Designing an antibody Fv against ribosomal protein bS6

The binder covers the beta-sheet face of bS6, a protein of the bacterial small ribosomal subunit. This surface has a patch of hydrophobic and aromatic side chains, bordered by glutamates and a few basic residues.

Target sequence: MRNYEIMFIVRPTLGEDEVKKVVKDFSDIITKNGGKVTKEENMGQRELAYEIKDFKSGYYFVFEVEAKDNKAIKEFDRLALINNDIVRHLITKVEE

Starting Fv: VH: DVQLQESGPSLVKPSQTLSLTCSVTGDSISKKRWSWIRKFPGNRLEYMGFVDAWGLTNYNPSLKSRISITRDTSKNQYYLDLNSVTTEDTATYYCANKSLKYWGQGTLVTVSA VL: DIVLTQSPATLSVTPGNSVSLSCRASQSVNNHLHWYQQKSHESPRLLIKYASELISGIPSRFSGSGSGTDFTLSINSVETEDFGMYFCQQSKGTLPTFGGGTKLEIK

Modelled complex:
């Protein structure tokens, strides 16, 4: 089993229900691709060190993910790169 | 294998700032989250906070007005500053990774006049 | 904060006998409950993660069970090296918290 940590920021202009849908959609990307989201952390709204995609803040989340391969995190990465609601993300393999 | 080592003064006077360094070897600190924990006399453990891969922090609310956790990725080190200490801050201080699997050996800091 | 209450505070046992240590959470932590051993002058050592997952290198005489609010660490046939402090720790909430500990000592 492999363990991953996914940090991502959702743009601040979305309403609460829209943010929840974005987070759920990306959680579903993990589960549909053979992963398990073992923990979801809501880190709250944070100011960014510098402006990213014309935003100075965003809603910050962390997924802890367990999977047998990298299929789920590759699909997360692909979709996050093209989604206008995701300001920034970082996927890190952590120790098993 | 990841190894962590705390360093800093063992004695701090009340009202001063307690400053500690955690040196990490065997892994880069740049893409992971890293913690500080302390253990009071009487065996009570308290999680103090972490710093993440973007330099953002999450602190124990009981400490948020006094605590600062920072990092220097070029030295592979991260730091604890605790302001305005009192004798109640006397504890053994540990650095650890976010999952609390890897811990430093701990350093006792005594706050005394 | 999620409060973890460990019992008993001290447990005296003759080597060779089996023991169980209790940890109760003030609210559900699902399976996000972990067990540590700490001996004098040492750092905490992770024994069990996620209630029941034994860490590589930890003897099989250690096992964990429970979910929600009620958790148990079991040591089958205690050895002299097992004496020391045992802590539970939860990682469900936004702030990790620890139990007050159980001291395992020779009877």
């Amino acid at each position: 089993m492999r363990n991953y940590e996914i940090m991502f920021i959702v743009r601040p202009t979305l309403g609460e229900d829209e943010v929840k849908k974005v987070v759920k959609d990306f959680s579903d990307i993990i589960t549909k691709n053979g992963g398990k989201v073992t923990k979801e952390e809501n880190m709250g709204q944070r100011e960014l060190a510098y402006e990213i995609k014309d935003f100075k803040s965003g809603y910050y989340f962390v997924f802890e993910v367990e999977a047998k391969d990298n299929k789920a995190i590759k699909e997360f990465d692909r979709l996050a790169l093209i989604n206008n609601d995701i300001v920034r993300h970082l996927i890190t393999k952590v120790e098993e | 294998d990841v190894q962590l080592q705390e360093s800093g003064p063992s004695l701090v006077k009340p009202s001063q700032t307690l400053s500690l360094t955690c040196s990490v070897t065997g892994d880069s600190i740049s893409k992971k989250r890293w913690s500080w924990i302390r253990k009071f006399p009487g065996n009570r453990l308290e999680y103090m906070g972490f710093v993440d891969a973007w330099g953002l922090t999450n602190y124990n609310p009981s400490l948020k007005s006094r605590i600062s956790i920072t990092r220097d990725t070029s030295k592979n080190q991260y730091y604890l500053d605790l302001n305005s200490v009192t004798t109640e801050d006397t504890a053994t201080y540990y650095c650890a990774n976010k999952s609390l699997k890897y811990w430093g050996q701990g350093t006792l800091v005594t706050v005394s006049a | 904060d999620i409060v973890l209450t460990q019992s008993p505070a001290t447990l005296s046992v003759t080597p060779g006998n089996s023991v169980s240590l209790s940890c109760r959470a003030s609210q559900s932590v699902n399976n996000h409950l972990h067990w540590y051993q700490q001996k004098s002058h040492e750092s905490p050592r992770l024994l069990i993660k996620y209630a029941s997952e034994l860490i590589s290198g930890i003897p099989s005489r250690f096992s964990g069970s429970g979910s929600g609010t009620d958790f148990t660490l079991s040591i089958n046939s205690v050895e002299t090296e097992d004496f020391g402090m045992y802590f539970c720790q939860q990682s469900k909430g936004t702030l990790p918290t620890f139990g007050g500990g159980t001291k395992l000592e020779i009877k």

Numbering is sequential along each chain. All structures and outcomes here are computed, and none has been checked by experiment. Each mutant is built on, and compared with, the best design so far, called the working design.

The first mutant has alanine in place of VH Ser30, which has no steady target contact, and phenylalanine in place of VH Trp54, which lies against the target's Met7, Ile9, Tyr60, Arg88, His89 and Leu90. The pair is predicted to diminish binding. Phe54 reaches the same residues, but VH Asp52 loses target Met7. The smaller ring may fill this patch less fully.

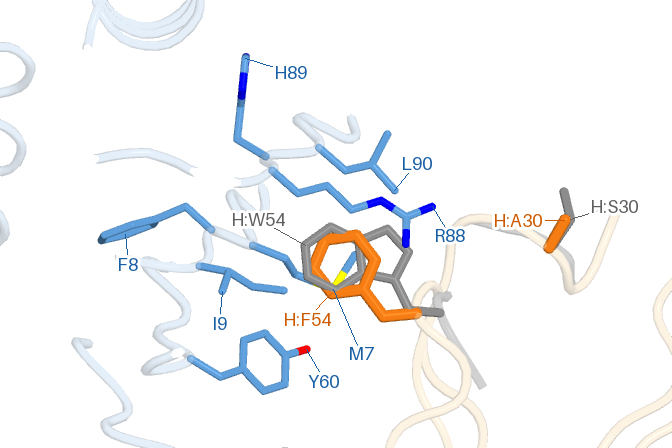
Phenylalanine at VH 54 and alanine at VH 30, with old side chains gray, new ones orange, and target residues including Met7, Ile9 and Tyr60 blue. Dashes in these pictures mark polar contacts in a single prediction; the discussion ignores those that don't recur across predictions.

Phenylalanine in place of VH Trp54, on that same patch, next comes with glutamate in place of VL Asn30, which has no lasting contact. The result is a predicted loss. Glu30 finds no partner and VH Asp52 again leaves target Met7, which casts suspicion on the shared ring change.

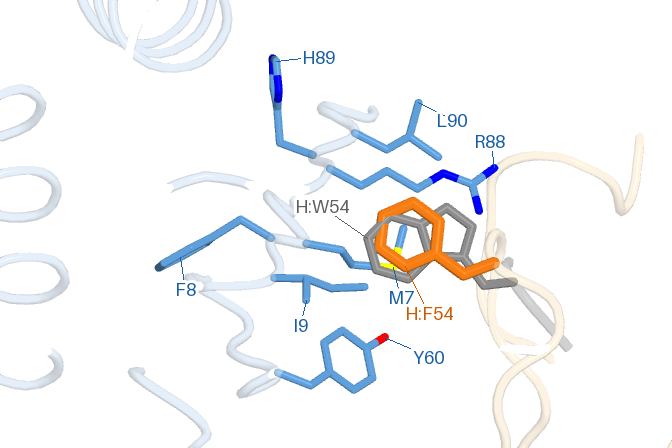
Phenylalanine at VH 54, with target Met7, Tyr60 and Leu90.

Arginine goes in place of VL Lys49, which grazes target Glu96, and aspartate in place of VL Ser91, whose backbone hydrogen-bonds to target Lys39. Predicted binding is about the same, and the starting design stays. Arg49 bonds to the backbone of Glu96, while Asp91 keeps the Lys39 bond, presumably because that bond needs no particular side chain.

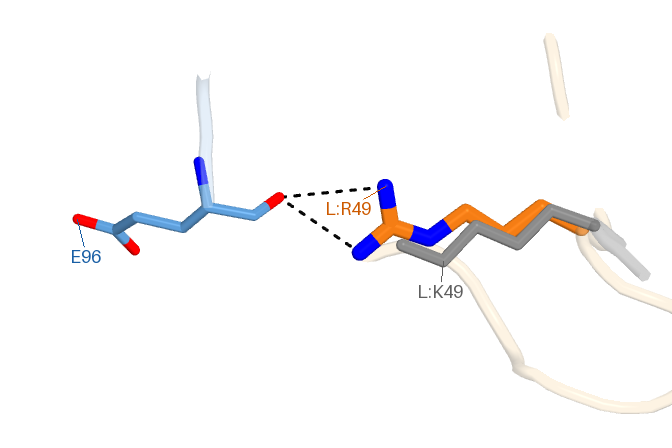
Arginine at VL 49, with target Glu96.

Another mutant combines threonine in place of VH Lys31, whose backbone bonds to target Thr92, with phenylalanine in place of VH Trp54 on the hydrophobic patch. It is predicted to bind more weakly. Thr31 keeps the bond, but Phe54 misses target His89 and VH Asp52 loses target Met7, again suggesting looser packing.

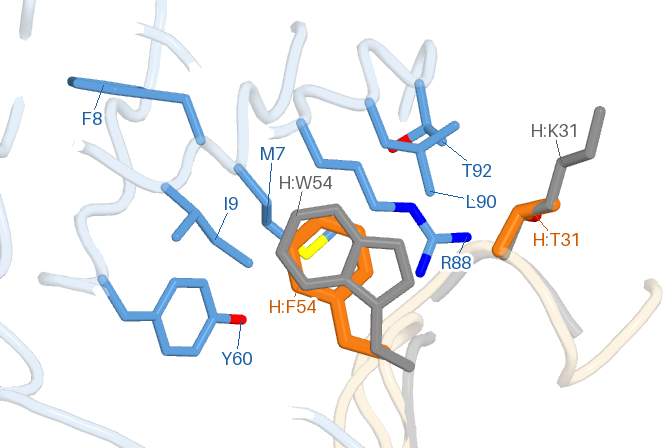
Phenylalanine at VH 54 and threonine at VH 31, with target Met7, Tyr60 and Thr92.

Threonine in place of VH Lys31, the partner of target Thr92, is then paired with isoleucine in place of VH Asn58, which rests on target Met43. The modelled interface deteriorates. Ile58 still meets Met43, but Thr31 only brushes the target, and VH Arg33 loses its salt bridges to target Glu41 and Glu64. Either change could be shifting the fit.

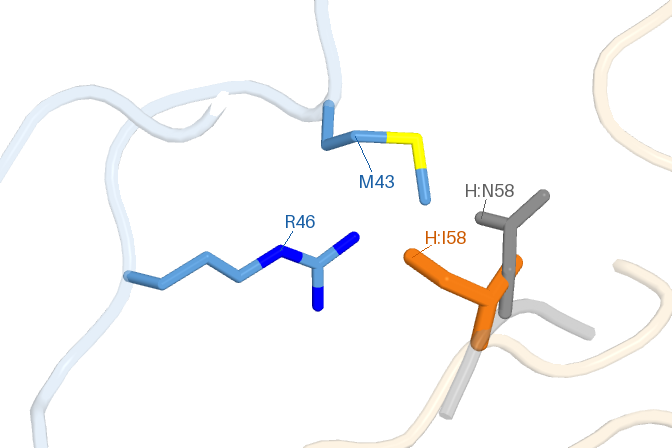
Isoleucine at VH 58, with target Met43 and Arg46.

Next come asparagine in place of VH Trp54, the ring on the hydrophobic patch, and histidine in place of VL Lys49, at the edge of target Glu96. The predicted loss is large, and no reliable bound arrangement emerges. The likelier cause is asparagine, which is small and polar where the target offers a broad nonpolar surface.

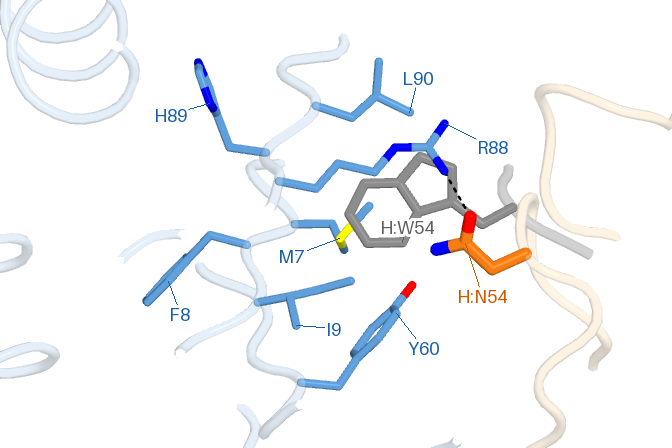
Asparagine at VH 54, with target Met7, Ile9 and Leu90.

A triple mutant has glutamine in place of VH Lys31, tyrosine in place of VH Asn58 and tyrosine in place of VL Lys49, which touch target Thr92, Met43 and, faintly, Glu96, respectively. By the model, it is less likely to bind. Gln31 and Tyr58 preserve the old contacts, while Tyr49 has no steady one. These small differences do not explain the loss.

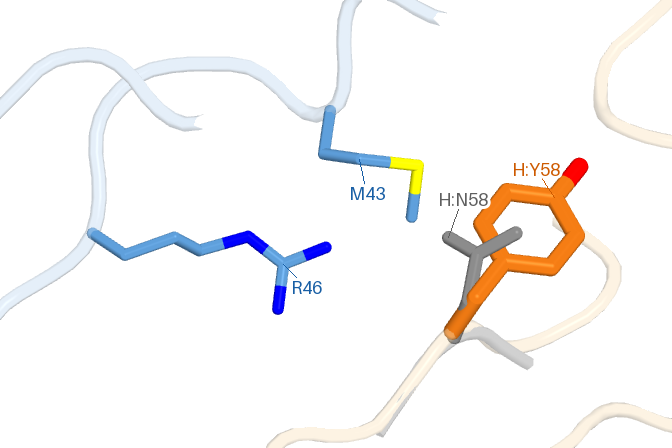
Tyrosine at VH 58, with target Met43 and Arg46.

Glutamate goes in place of VH Lys32, which leans on target Thr92, and valine in place of VH Leu56, which lies against target Tyr60. Together they are predicted to diminish binding. Val56 touches target Arg46 and Tyr60, but Glu32 disengages and the VH Lys31 bond to Thr92 disappears. An acid may be unwelcome near the target's acidic C-terminus.

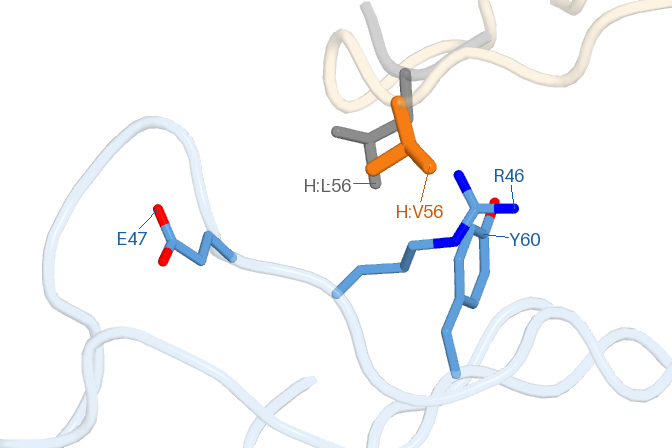
Valine at VH 56, with target Arg46, Glu47 and Tyr60.

The next mutant has phenylalanine in place of both VH Trp54, on the hydrophobic patch, and VH Leu56, beside target Tyr60. It is predicted to bind more tightly and becomes the working design. Phe54 keeps the tryptophan's partners, Phe56 spans target Ile9, Arg46 and Tyr60, and VH Asp52 stays on target Met7. Since the earlier Phe54 mutants lose ground, the wider reach of Phe56 probably makes the difference, alone or by complementing its neighbour.

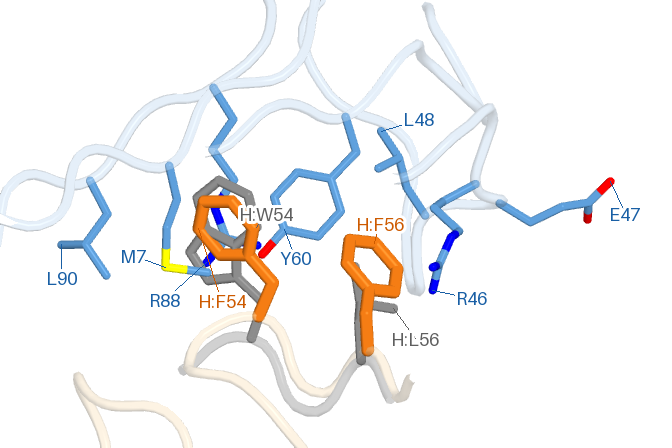
Phenylalanines at VH 54 and 56, with target Met7, Arg46 and Tyr60.

On this background, leucine goes in place of VH Lys31, phenylalanine in place of VH Ala53 and aspartate in place of VH Phe56. The old residues meet target Thr92, Met7 and the Tyr60 area, respectively. The modelled interface deteriorates sharply, leaving no dependable pose. Crowding at 53 and a charge against nonpolar surface at 56 are both plausible causes.

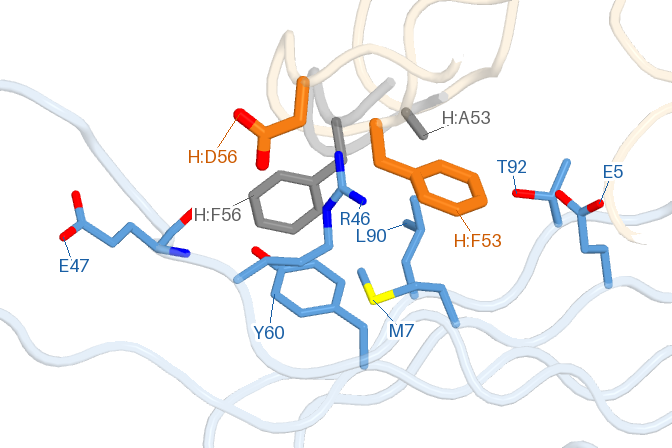
Aspartate at VH 56 and phenylalanine at VH 53, with target Met7, Arg46 and Tyr60.

Asparagine in place of VH Asp52, which hydrogen-bonds to target Tyr60, comes with tyrosine in place of VH Phe54 on the patch and aspartate in place of VL Gly93, whose backbone bonds to target Lys39. This mutant is far less likely to bind, by the model, which cannot place it with confidence. Burying the tyrosine hydroxyl could be costly, though the changes cannot be separated.

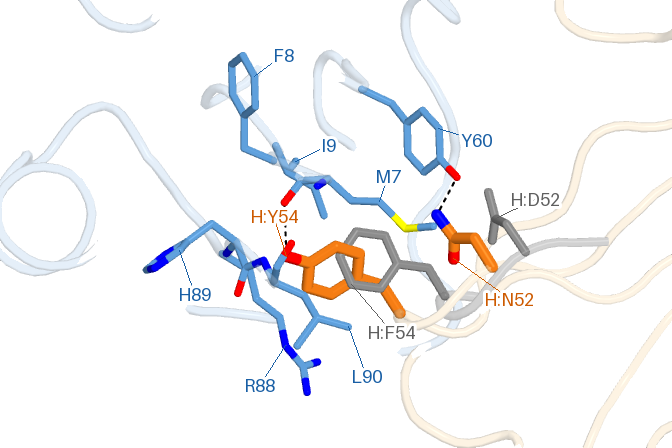
Tyrosine at VH 54 and asparagine at VH 52, with target Met7, Tyr60 and Leu90.

Aspartate in place of VH Asn58, which sits on target Met43, is combined with alanine in place of VL Gly93, a backbone partner of target Lys39. This brings a predicted gain, and both changes are carried forward. Asp58 only skims target Met43 and Arg46, Ala93 keeps the backbone bond, and VL Thr94 gains a hydrogen bond to target Glu41. That bond, or an acid near Arg46, may account for the gain.

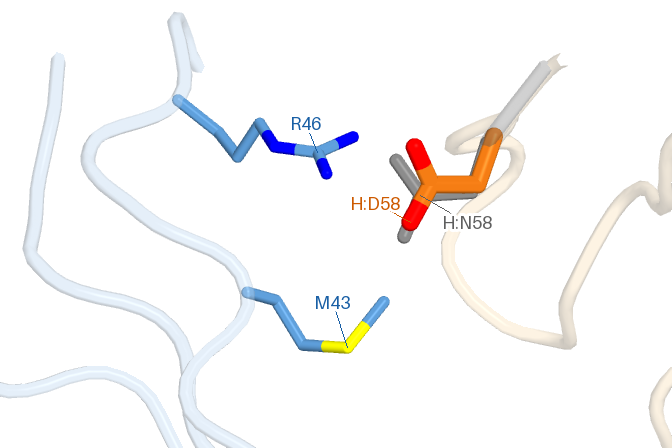
Aspartate at VH 58, with target Met43 and Arg46.

Next, glutamine goes in place of VH Arg33, which forms salt bridges with target Glu5, Glu41 and Glu64, and tyrosine in place of both VH Phe54 and Phe56, which share target Ile9 and Tyr60. A large predicted loss follows, with no trustworthy complex. Glutamine cannot balance the glutamates' charge, and the added hydroxyls may suit the patch poorly.

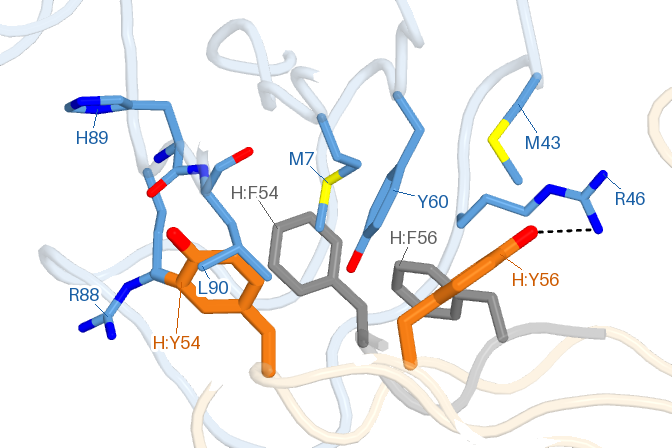
Tyrosines at VH 54 and 56, with target Met7, Arg46 and Tyr60.

Another mutant has leucine in place of both VH Ala53, on target Met7, and VH Phe56, on target Ile9, Arg46 and Tyr60, plus aspartate in place of VL Lys92, which just reaches target Lys39. It is predicted to bind much more weakly, and its placement is uncertain. As with phenylalanine there, position 53 may lack room, and losing the ring at 56 probably adds to the cost.

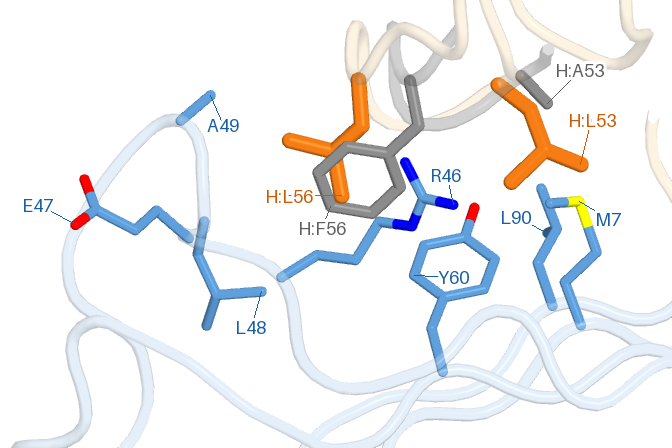
Leucines at VH 53 and 56, with target Met7, Arg46 and Tyr60.

Arginine goes in place of VH Lys32, against target Thr92, and alanine in place of VL Lys92, in light contact with target Lys39. The modelled interface deteriorates. Ala92 still grazes Lys39, and Arg32 bonds to the backbone of target Lys93 and pairs with target Glu95. However, VH Lys31 loses Thr92 and VH Asp52 loses target Met7, so reaching toward the target's tail may disturb more useful contacts.

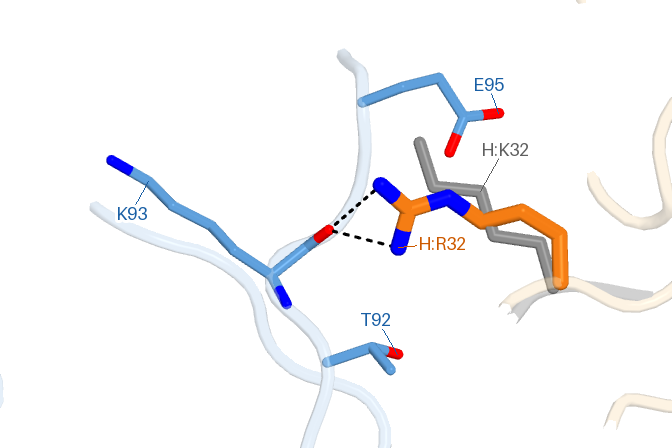
Arginine at VH 32, with target Thr92, Lys93 and Glu95.

Glutamine in place of VH Lys101, which has no steady partner, accompanies arginine in place of VL Ser91, backbone-bonded to target Lys39. The pair is predicted to diminish binding. Gln101 brushes target Glu96, and Arg91 makes only the same backbone bond. VH Lys98 picks up target Glu5, but VH Arg33 loses target Glu5 and Glu64, and VL Thr94 loses target Glu41. The bulky arginine may unsettle this network without contributing to it.

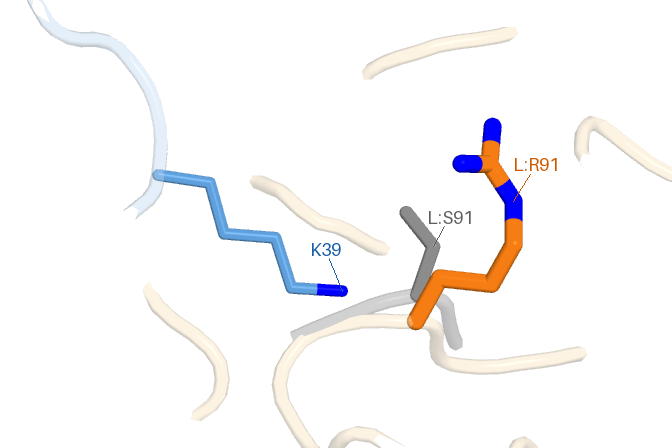
Arginine at VL 91, with target Lys39.

Glycine then goes in place of VH Asp58, which skims target Met43 and Arg46, arginine in place of VL His32, now only grazing target Thr38 and Lys39, and tyrosine in place of VL Pro96, which lacks a steady contact. The set is predicted to boost binding and joins the working design. Arg32 hydrogen-bonds to the side chain and backbone of Thr38, lies along Lys39 despite their like charges, and pairs with target Glu64. VH Lys98 takes over target Glu5 and Glu64 from VH Arg33. Arg32 looks the likeliest contributor, although Gly58 and Tyr96, neither in steady contact, could help indirectly.

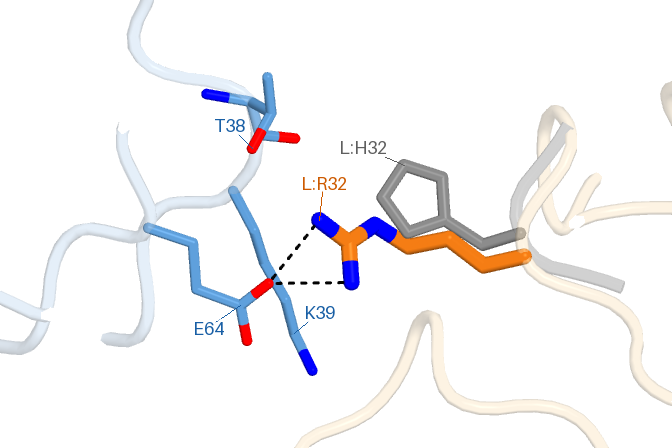
Arginine at VL 32, with target Thr38, Lys39 and Glu64.

Leucine in place of VH Phe54 and methionine in place of VH Phe56 exchange the rings on target Ile9 and Tyr60 for nonaromatic side chains. The predicted loss is large. Met56 keeps the old partners and adds target Leu48, but Leu54 misses target Tyr60 and His89, VH Ala53 leaves target Met7, and VH Lys31 loses target Thr92. Hydrophobicity alone seems insufficient here without the broad face of a ring.

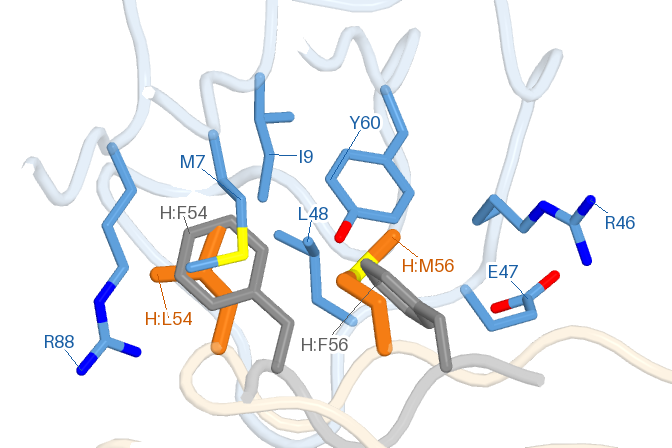
Leucine at VH 54 and methionine at VH 56, with target Ile9, Leu48 and Tyr60.

The best design overall carries VH Phe54, Phe56 and Gly58 with VL Arg32, Ala93 and Tyr96, and is predicted to bind far more tightly than the starting Fv.

Final Fv: VH: DVQLQESGPSLVKPSQTLSLTCSVTGDSISKKRWSWIRKFPGNRLEYMGFVDAFGFTGYNPSLKSRISITRDTSKNQYYLDLNSVTTEDTATYYCANKSLKYWGQGTLVTVSA VL: DIVLTQSPATLSVTPGNSVSLSCRASQSVNNRLHWYQQKSHESPRLLIKYASELISGIPSRFSGSGSGTDFTLSINSVETEDFGMYFCQQSKATLYTFGGGTKLEIK

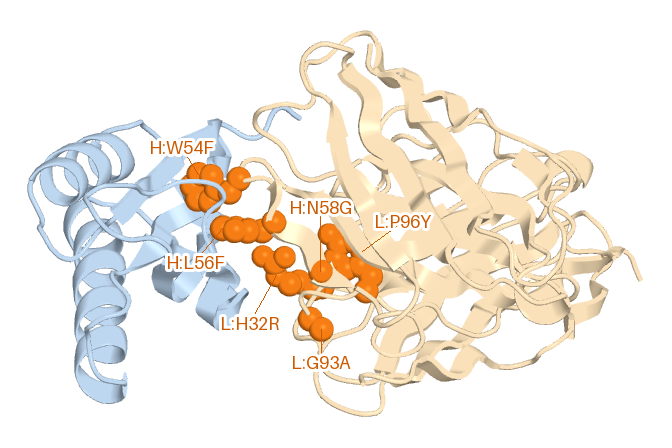
The whole final complex, with the target pale blue, the binder pale orange, and side chains that differ from the start as orange spheres.

Against this target, the predictions favor an aromatic core in CDR-H2, with phenylalanines together at VH 54 and 56 covering the surface around target Met7, Ile9, Tyr60 and Leu90. Beside them, the best design retains a small VH Ala53 against Met7, VH Asp52 bonded to Tyr60, and VH Phe50 on target Met43. For the target's Glu5, Glu41 and Glu64, the predictions favor positive side chains at VH 33, VH 98 and VL 32, supported by a hydrogen bond from VL Thr94. Backbone bonds from VH 31, VH 57 and VL 91 hold the edges.

The cautions are inferences, since every mutant combines changes. The predictions disfavor bulk at VH 53, polar or nonaromatic replacements for the paired phenylalanines (tyrosine included), large side chains at VH 58, loss of the charge at VH 33, and new contacts at the rim that come at the expense of those on the sheet.